Q: The target is a DUF192 domain-containing protein from Ramlibacter.

Target sequence: MNLVRCKFTIDGHELDAYVARSDEQRALGLMHVAELGDNEGMLFVCDECEVQSFWMKDTPVALSIAFLDEDGTVLHTEDMEPHSLDSHTCEHEVRYVLEVPQGWFAERGIGAGARVEGPTFLPAAELSEGTRAPVPD

Starting minibinder: EYAWLYFFDENGKKISYEESLKIYEENKDIILKEVVKEAEEVREEGLSPIFPTSVKIDGKEIDILVILEN

Folding the sequences together gives this model.
């Protein structure tokens, strides 16, 4: 798995997450991953803000999923069972989904309304304070 | 072509604008090498022009949000 890894904080609790942003990366997810560290997860960045559907096909690690709004606010969480083909969705249209070890959210009191902070969740007010850099074509 | 860069510390917290400028100016070559590499993948695969990446500076991981300018 050759994914970018970034650091996030959810209500003060640290998480080291792989970032899946291509179609292939998102489809693979954590499939065939035998172990996930206690504070490791995966952030899915979807192409469109829409109702997203996730499952645990070929996924041996028990996970919990969080559906996030554009600001990184947790909208909904669910537990997901290894290898299950059950579909997990949220009534809200979302672009961001976060998978963590099952129980990780509950053990930390994280539920709807919690805030994820990190590179993908920069408040709009902070966008004016970016560093501009040349990037050759 | 240009990109807007936003820097984050080891805890995922946004680094201040003033400190970010210092980090960028002192580590420009390392940062740009990584940003250009990821930007090429974005262009080749048609990915979002808004993406996170990471560099190691003085033994610390510094995460960067990149927004490619059109």

All structures and binding effects here are predicted, not measured.

After E38W and R43Y, how well does this binder bind?

A: Probably about as well as before. In the binder's helix, position 38 trades a salt bridge with target R21 for packing on target V4, while position 43 lets go of target D137. The starting design remains the parent sequence, on which variants are built until one improves on it.

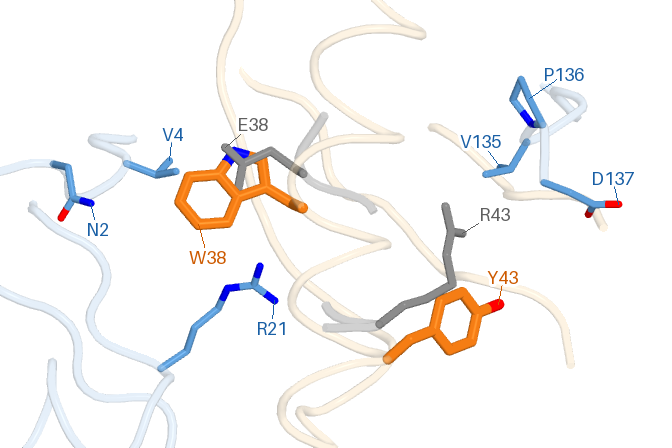
E38W and R43Y appear near target V4, R21 and D137, with old side chains gray, new ones orange and target residues blue. Throughout, dashed lines are the polar contacts of just the one model drawn; only those that persist from model to model count as bonds in the text.

Q: Do Y2W and L47D strengthen the binder's hold?

A: No, predicted binding stays roughly where it was, so neither is kept. On the first strand, tryptophan covers target R132, A133 and P134 as tyrosine did. The new loop aspartate pairs with target R21 but lies near the target's own D47, so attraction and repulsion may cancel.

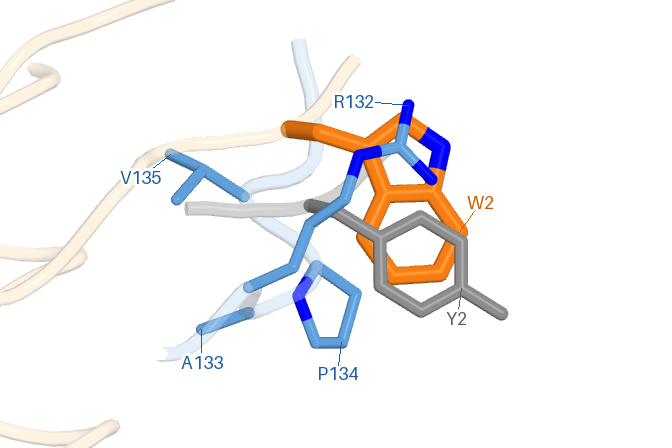
Y2W is shown with target R132, A133 and P134.

Q: Does D63K damage the interface?

A: Yes, binding likely suffers badly. The third-strand aspartate rested on target C6 and hydrogen-bonded to the backbone of target K7. With lysine, no reliable bound arrangement emerges, perhaps because a long, positive side chain is unwelcome beside that target lysine.

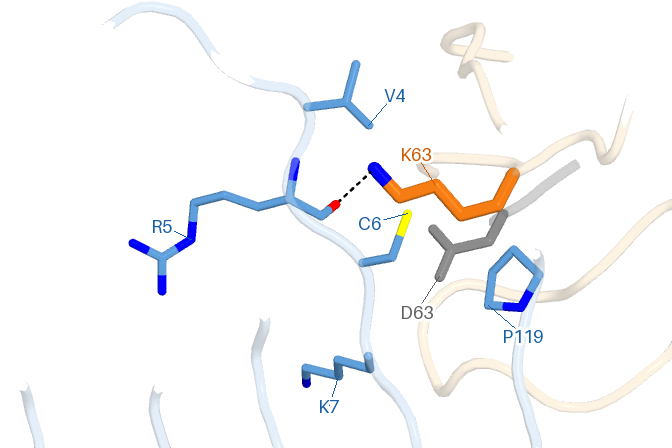
D63K is shown with target R5, C6 and K7.

Q: Is L21V a help, a hindrance or neither?

A: Neither, by the predictions. Both side chains only graze target T131 from the helix, so shortening this one probably matters little. The parent sequence stands.

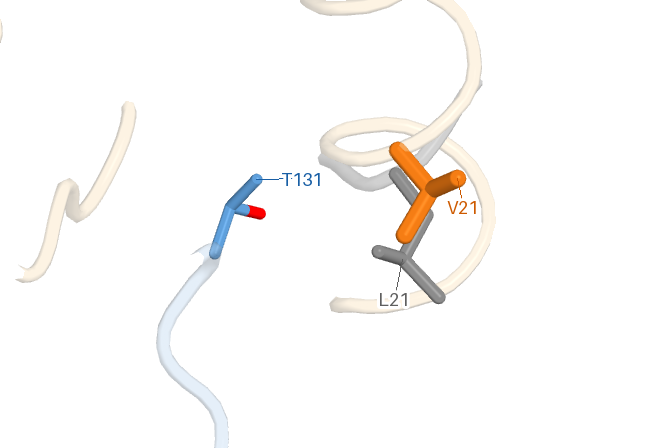
L21V appears beside target T131.

Q: Would E1D and E41R be worth keeping?

A: Not especially; modelled binding barely changes. Binder residue 1 keeps its backbone hydrogen bond to target V135 and remains an acid beside target D137. In the helix, arginine 41 replaces a glancing contact with target Q25 by a positive charge near target R21. Neither replacement offers a complementary charge.

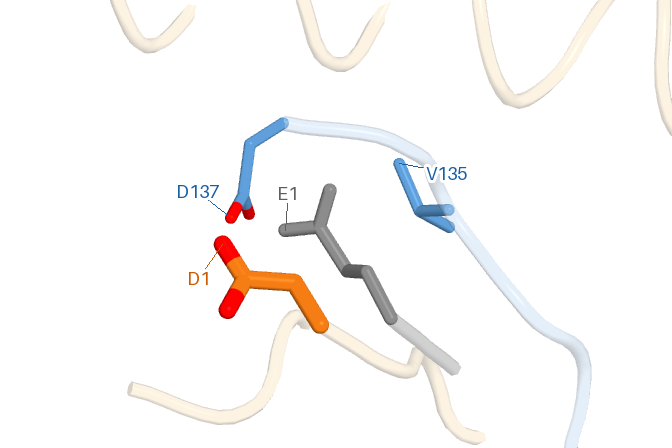
E1D is drawn with target V135 and D137.

Q: Should F8R with E10G be avoided?

A: Yes, predicted binding drops. On the first strand, arginine still meets target G118 and P119 but loses phenylalanine's contact with target L122. That lost hydrophobic packing may outweigh the loop glycine's new backbone hydrogen bond to target K7, though the two effects cannot be separated.

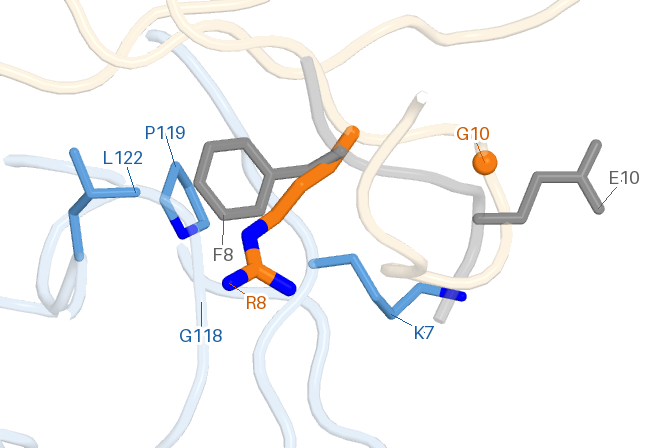
F8R and E10G appear with target K7, G118, P119 and L122.

Q: How well does it bind after S48P and D63Q?

A: Probably better, and this variant becomes the parent sequence. Binder loop position 48, formerly just brushing target R21, now hydrogen-bonds to it through the backbone. Glutamine 63 keeps the bond to target K7's backbone and packs against target K7 and P119 instead of C6. Proline may steady the loop, and a neutral amide may suit that partly nonpolar patch, but the credit belongs to the pair.

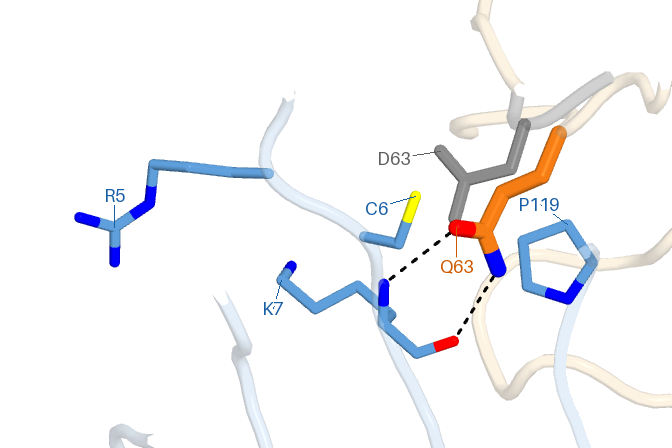
D63Q is shown with target C6, K7 and P119.

Q: Do A3E and E45S tighten the hold?

A: No, computed binding gets weaker. Binder position 3 keeps its backbone pairing with target A133, and helix position 45 has no lasting contact either way. However, binder W4, V36 and R43 lose contacts with target T131, V135 and P136, respectively. A larger, charged residue may unsettle the paired strands.

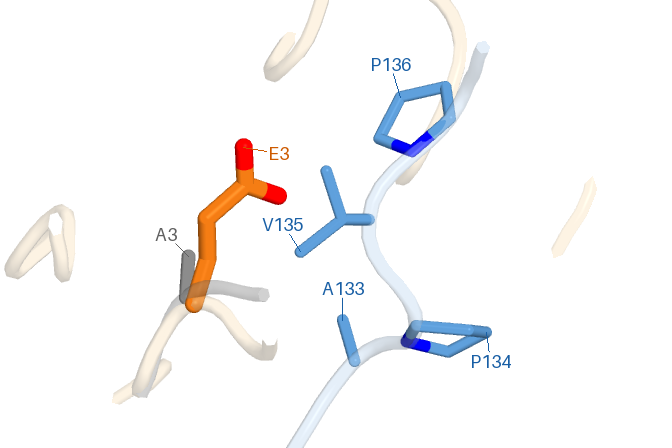
A3E appears alongside target A133 through P136.

Q: Do A3V, L21I and Q63M harm the interface?

A: Yes, binding likely suffers severely, and the binder cannot be placed with confidence. Methionine cannot make glutamine's hydrogen bond to target K7, and valine adds bulk opposite target A133. Position 21, at the fringe by target T131, tolerated valine earlier and seems a less likely cause, but no replacement is isolated.

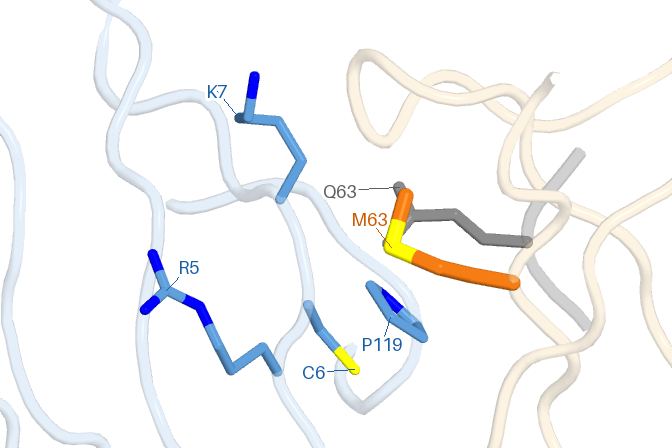
Q63M is drawn with target C6, K7 and P119.

Q: What is the verdict on E1Y with Y17L?

A: A predicted hindrance. Tyrosine 1 keeps the backbone bond but leans on target V135 instead of D137, while leucine 17 in the helix still touches target E129. Binder K14, V36 and R43 lose contacts with target E126, V135 and P136, which may explain the decline.

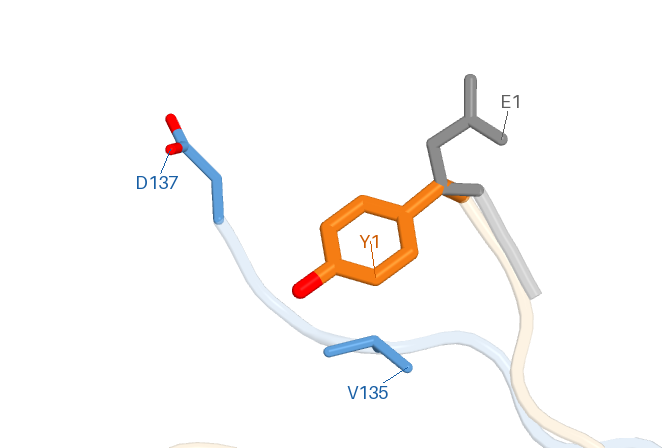
E1Y is shown with target V135 and D137.

Q: Would E1G be worth adopting?

A: Yes, predicted binding improves, making this the parent sequence. Glycine keeps the backbone bond to target V135 and gives up glutamate's packing on target D137. Removing a negative charge there without adding bulk may be the benefit, which would fit the aspartate and tyrosine variants too.

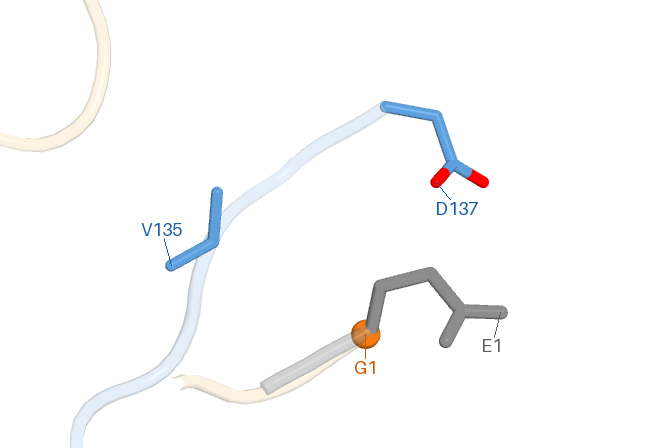
E1G appears with target V135 and D137.

Q: Should the combination of A3E, F7L and A39W be avoided?

A: Yes, expected binding drops sharply. Glutamate 3 keeps its backbone bond but presses a charge against nonpolar target A133 and V135. Binder strand position 7 and helix position 39 lose faint contacts with target T131 and V135. Both variants containing A3E decline, which casts suspicion on it without proving it responsible.

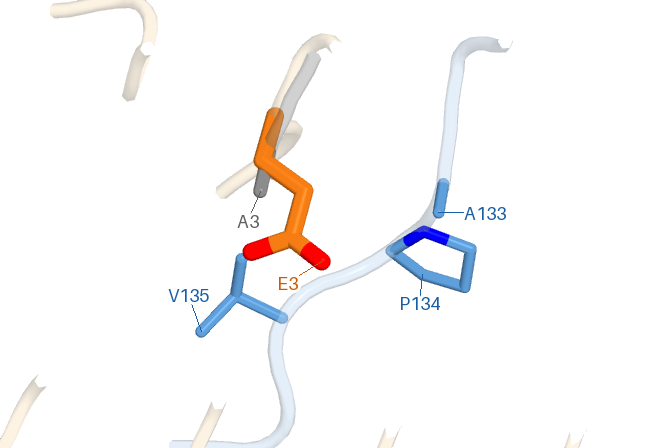
A3E is drawn with target A133, P134 and V135.

Q: After L5S, how well does the binder bind?

A: Probably less well. Serine preserves the first strand's backbone pairing with target T131 and adds a hydrogen bond there, but both this position and binder Y24 lose their packing on target A133. The extra bond apparently cannot replace leucine's hydrophobic cover.

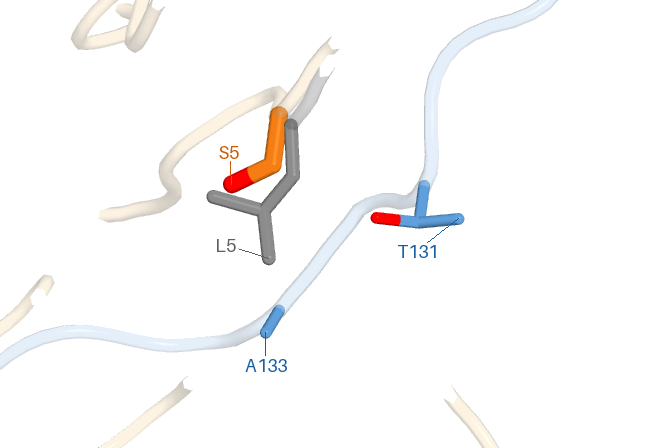
L5S is shown with target T131 and A133.

Q: Do P48R, Q63V and E69W strengthen binding?

A: No, it is predicted to stay about level, so the parent sequence is unchanged. Arginine 48 lies against like-charged target R95, where proline lightly touched target R21. Valine 63 loses the bond to target K7 but packs on target C6 and P119, and tryptophan 69 forfeits a salt bridge with target R132. Binder E38 regains its bridge to target R21, perhaps compensating.

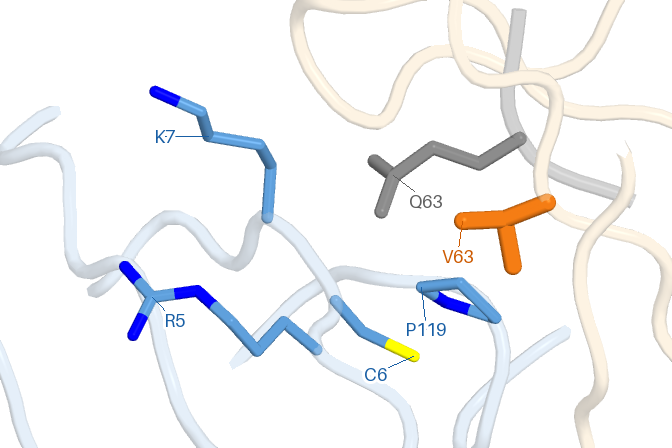
Q63V appears with target C6, K7 and P119.

Q: Do Y17F, S20G and V55A damage the interface?

A: No, they likely benefit binding, and all three enter the parent sequence. Phenylalanine 17 reaches target G130 as well as E129, and binder E38 forms its salt bridge with target R21. Helix position 20 still only skims target T131, and second-strand position 55 has no stable target contact before or after. These small shifts do not clearly explain the gain.

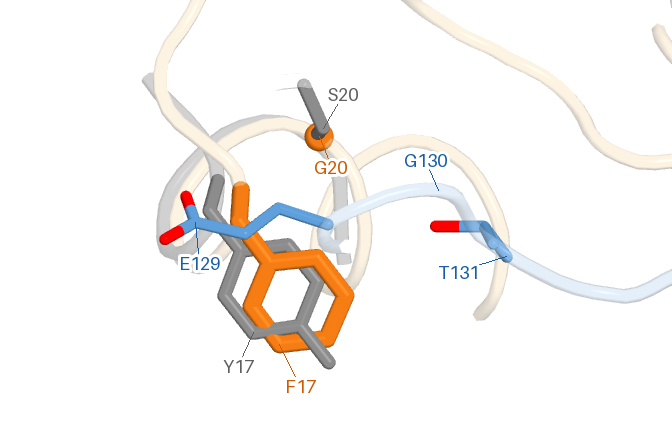
Y17F and S20G are drawn with target E129, G130 and T131.

Q: Are Y6N, F8H and V42A a help, a hindrance or neither?

A: A large predicted hindrance, with no dependable complex. Binder Y6 lay against target L122, L127, E129 and G130 and hydrogen-bonded to L127's backbone, while binder F8 covered target G118 and P119. Smaller, more polar replacements plausibly strip away that packing. Binder V42 hardly reached target R21, though its replacement may contribute.

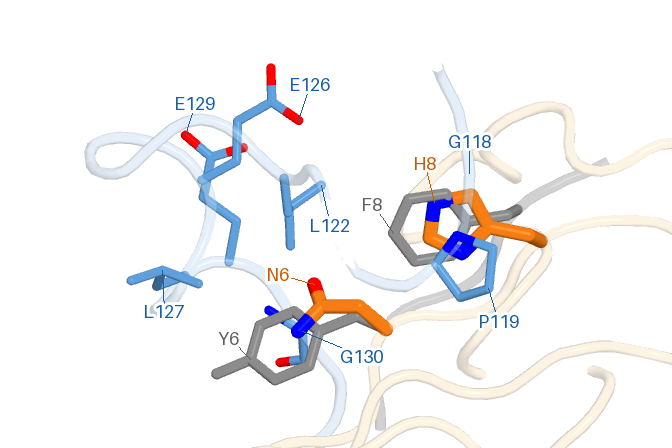
Y6N and F8H appear with target G118, P119, L122, L127, E129 and G130.

Q: Would G12L and V42Q be worth keeping?

A: No, modelled binding declines. Leucine 12 touches target K7, F8, T9 and G118, but glycine's backbone bond to G118 disappears, as does binder N11's bond to target T9. Position 42 stays marginal beside target R21. The binder's loop may need a shape that glycine adopts more easily.

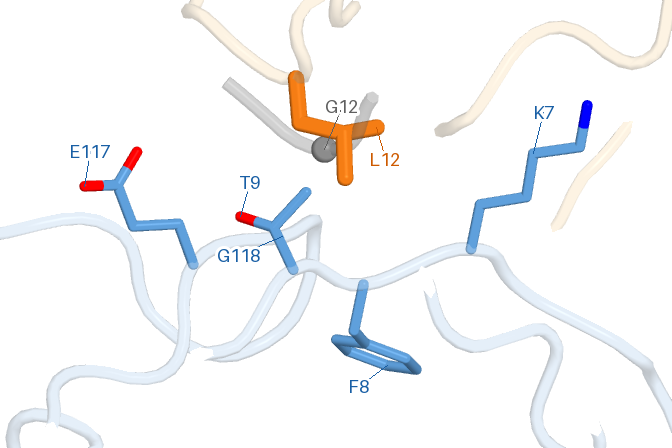
G12L is shown with target K7, F8, T9 and G118.

Q: Which design comes out best overall?

A: The one carrying E1G, Y17F, S20G, S48P, V55A and D63Q. It is predicted to bind far better than the start, with a confidently modelled interface.

Final sequence: GYAWLYFFDENGKKISFEEGLKIYEENKDIILKEVVKEAEEVREEGLPPIFPTSAKIDGKEIQILVILEN

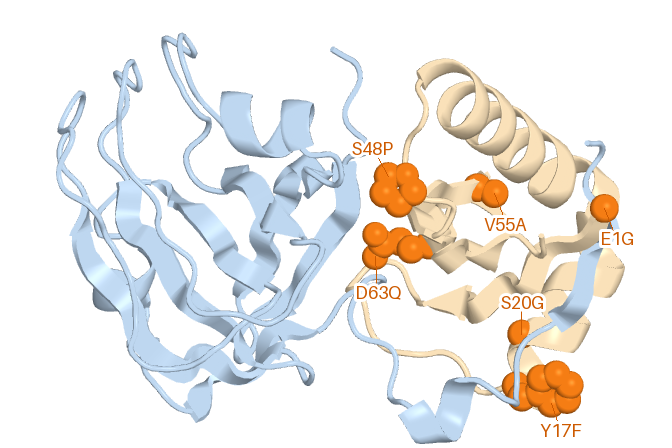
The final complex shows the target in pale blue and the binder in pale orange, with changed side chains as orange spheres.

Q: What does this target want from a binder?

A: The predictions favor a strand whose positions 1, 3 and 5 pair by backbone with target V135, A133 and T131. They prefer glycine at 1, probably a small residue at 3, and hydrophobic leucine at 5. Binder aromatics Y2, W4, Y6, F8, F17 and Y24 cover target residues between G118 and P134, with G12 supplying a backbone bond in the loop.

Around that core, the favored design has proline 48 beside target R21, neutral glutamine 63 by target K7, and salt bridges from binder K14, E38 and E69 to target E126, R21 and R132. The predictions argue against lysine at 63 and serine at 5. Less certainly, since the replacements came in groups, they discourage bulk at 1, 3 or 12 and polar substitutes for the rings at 6 and 8.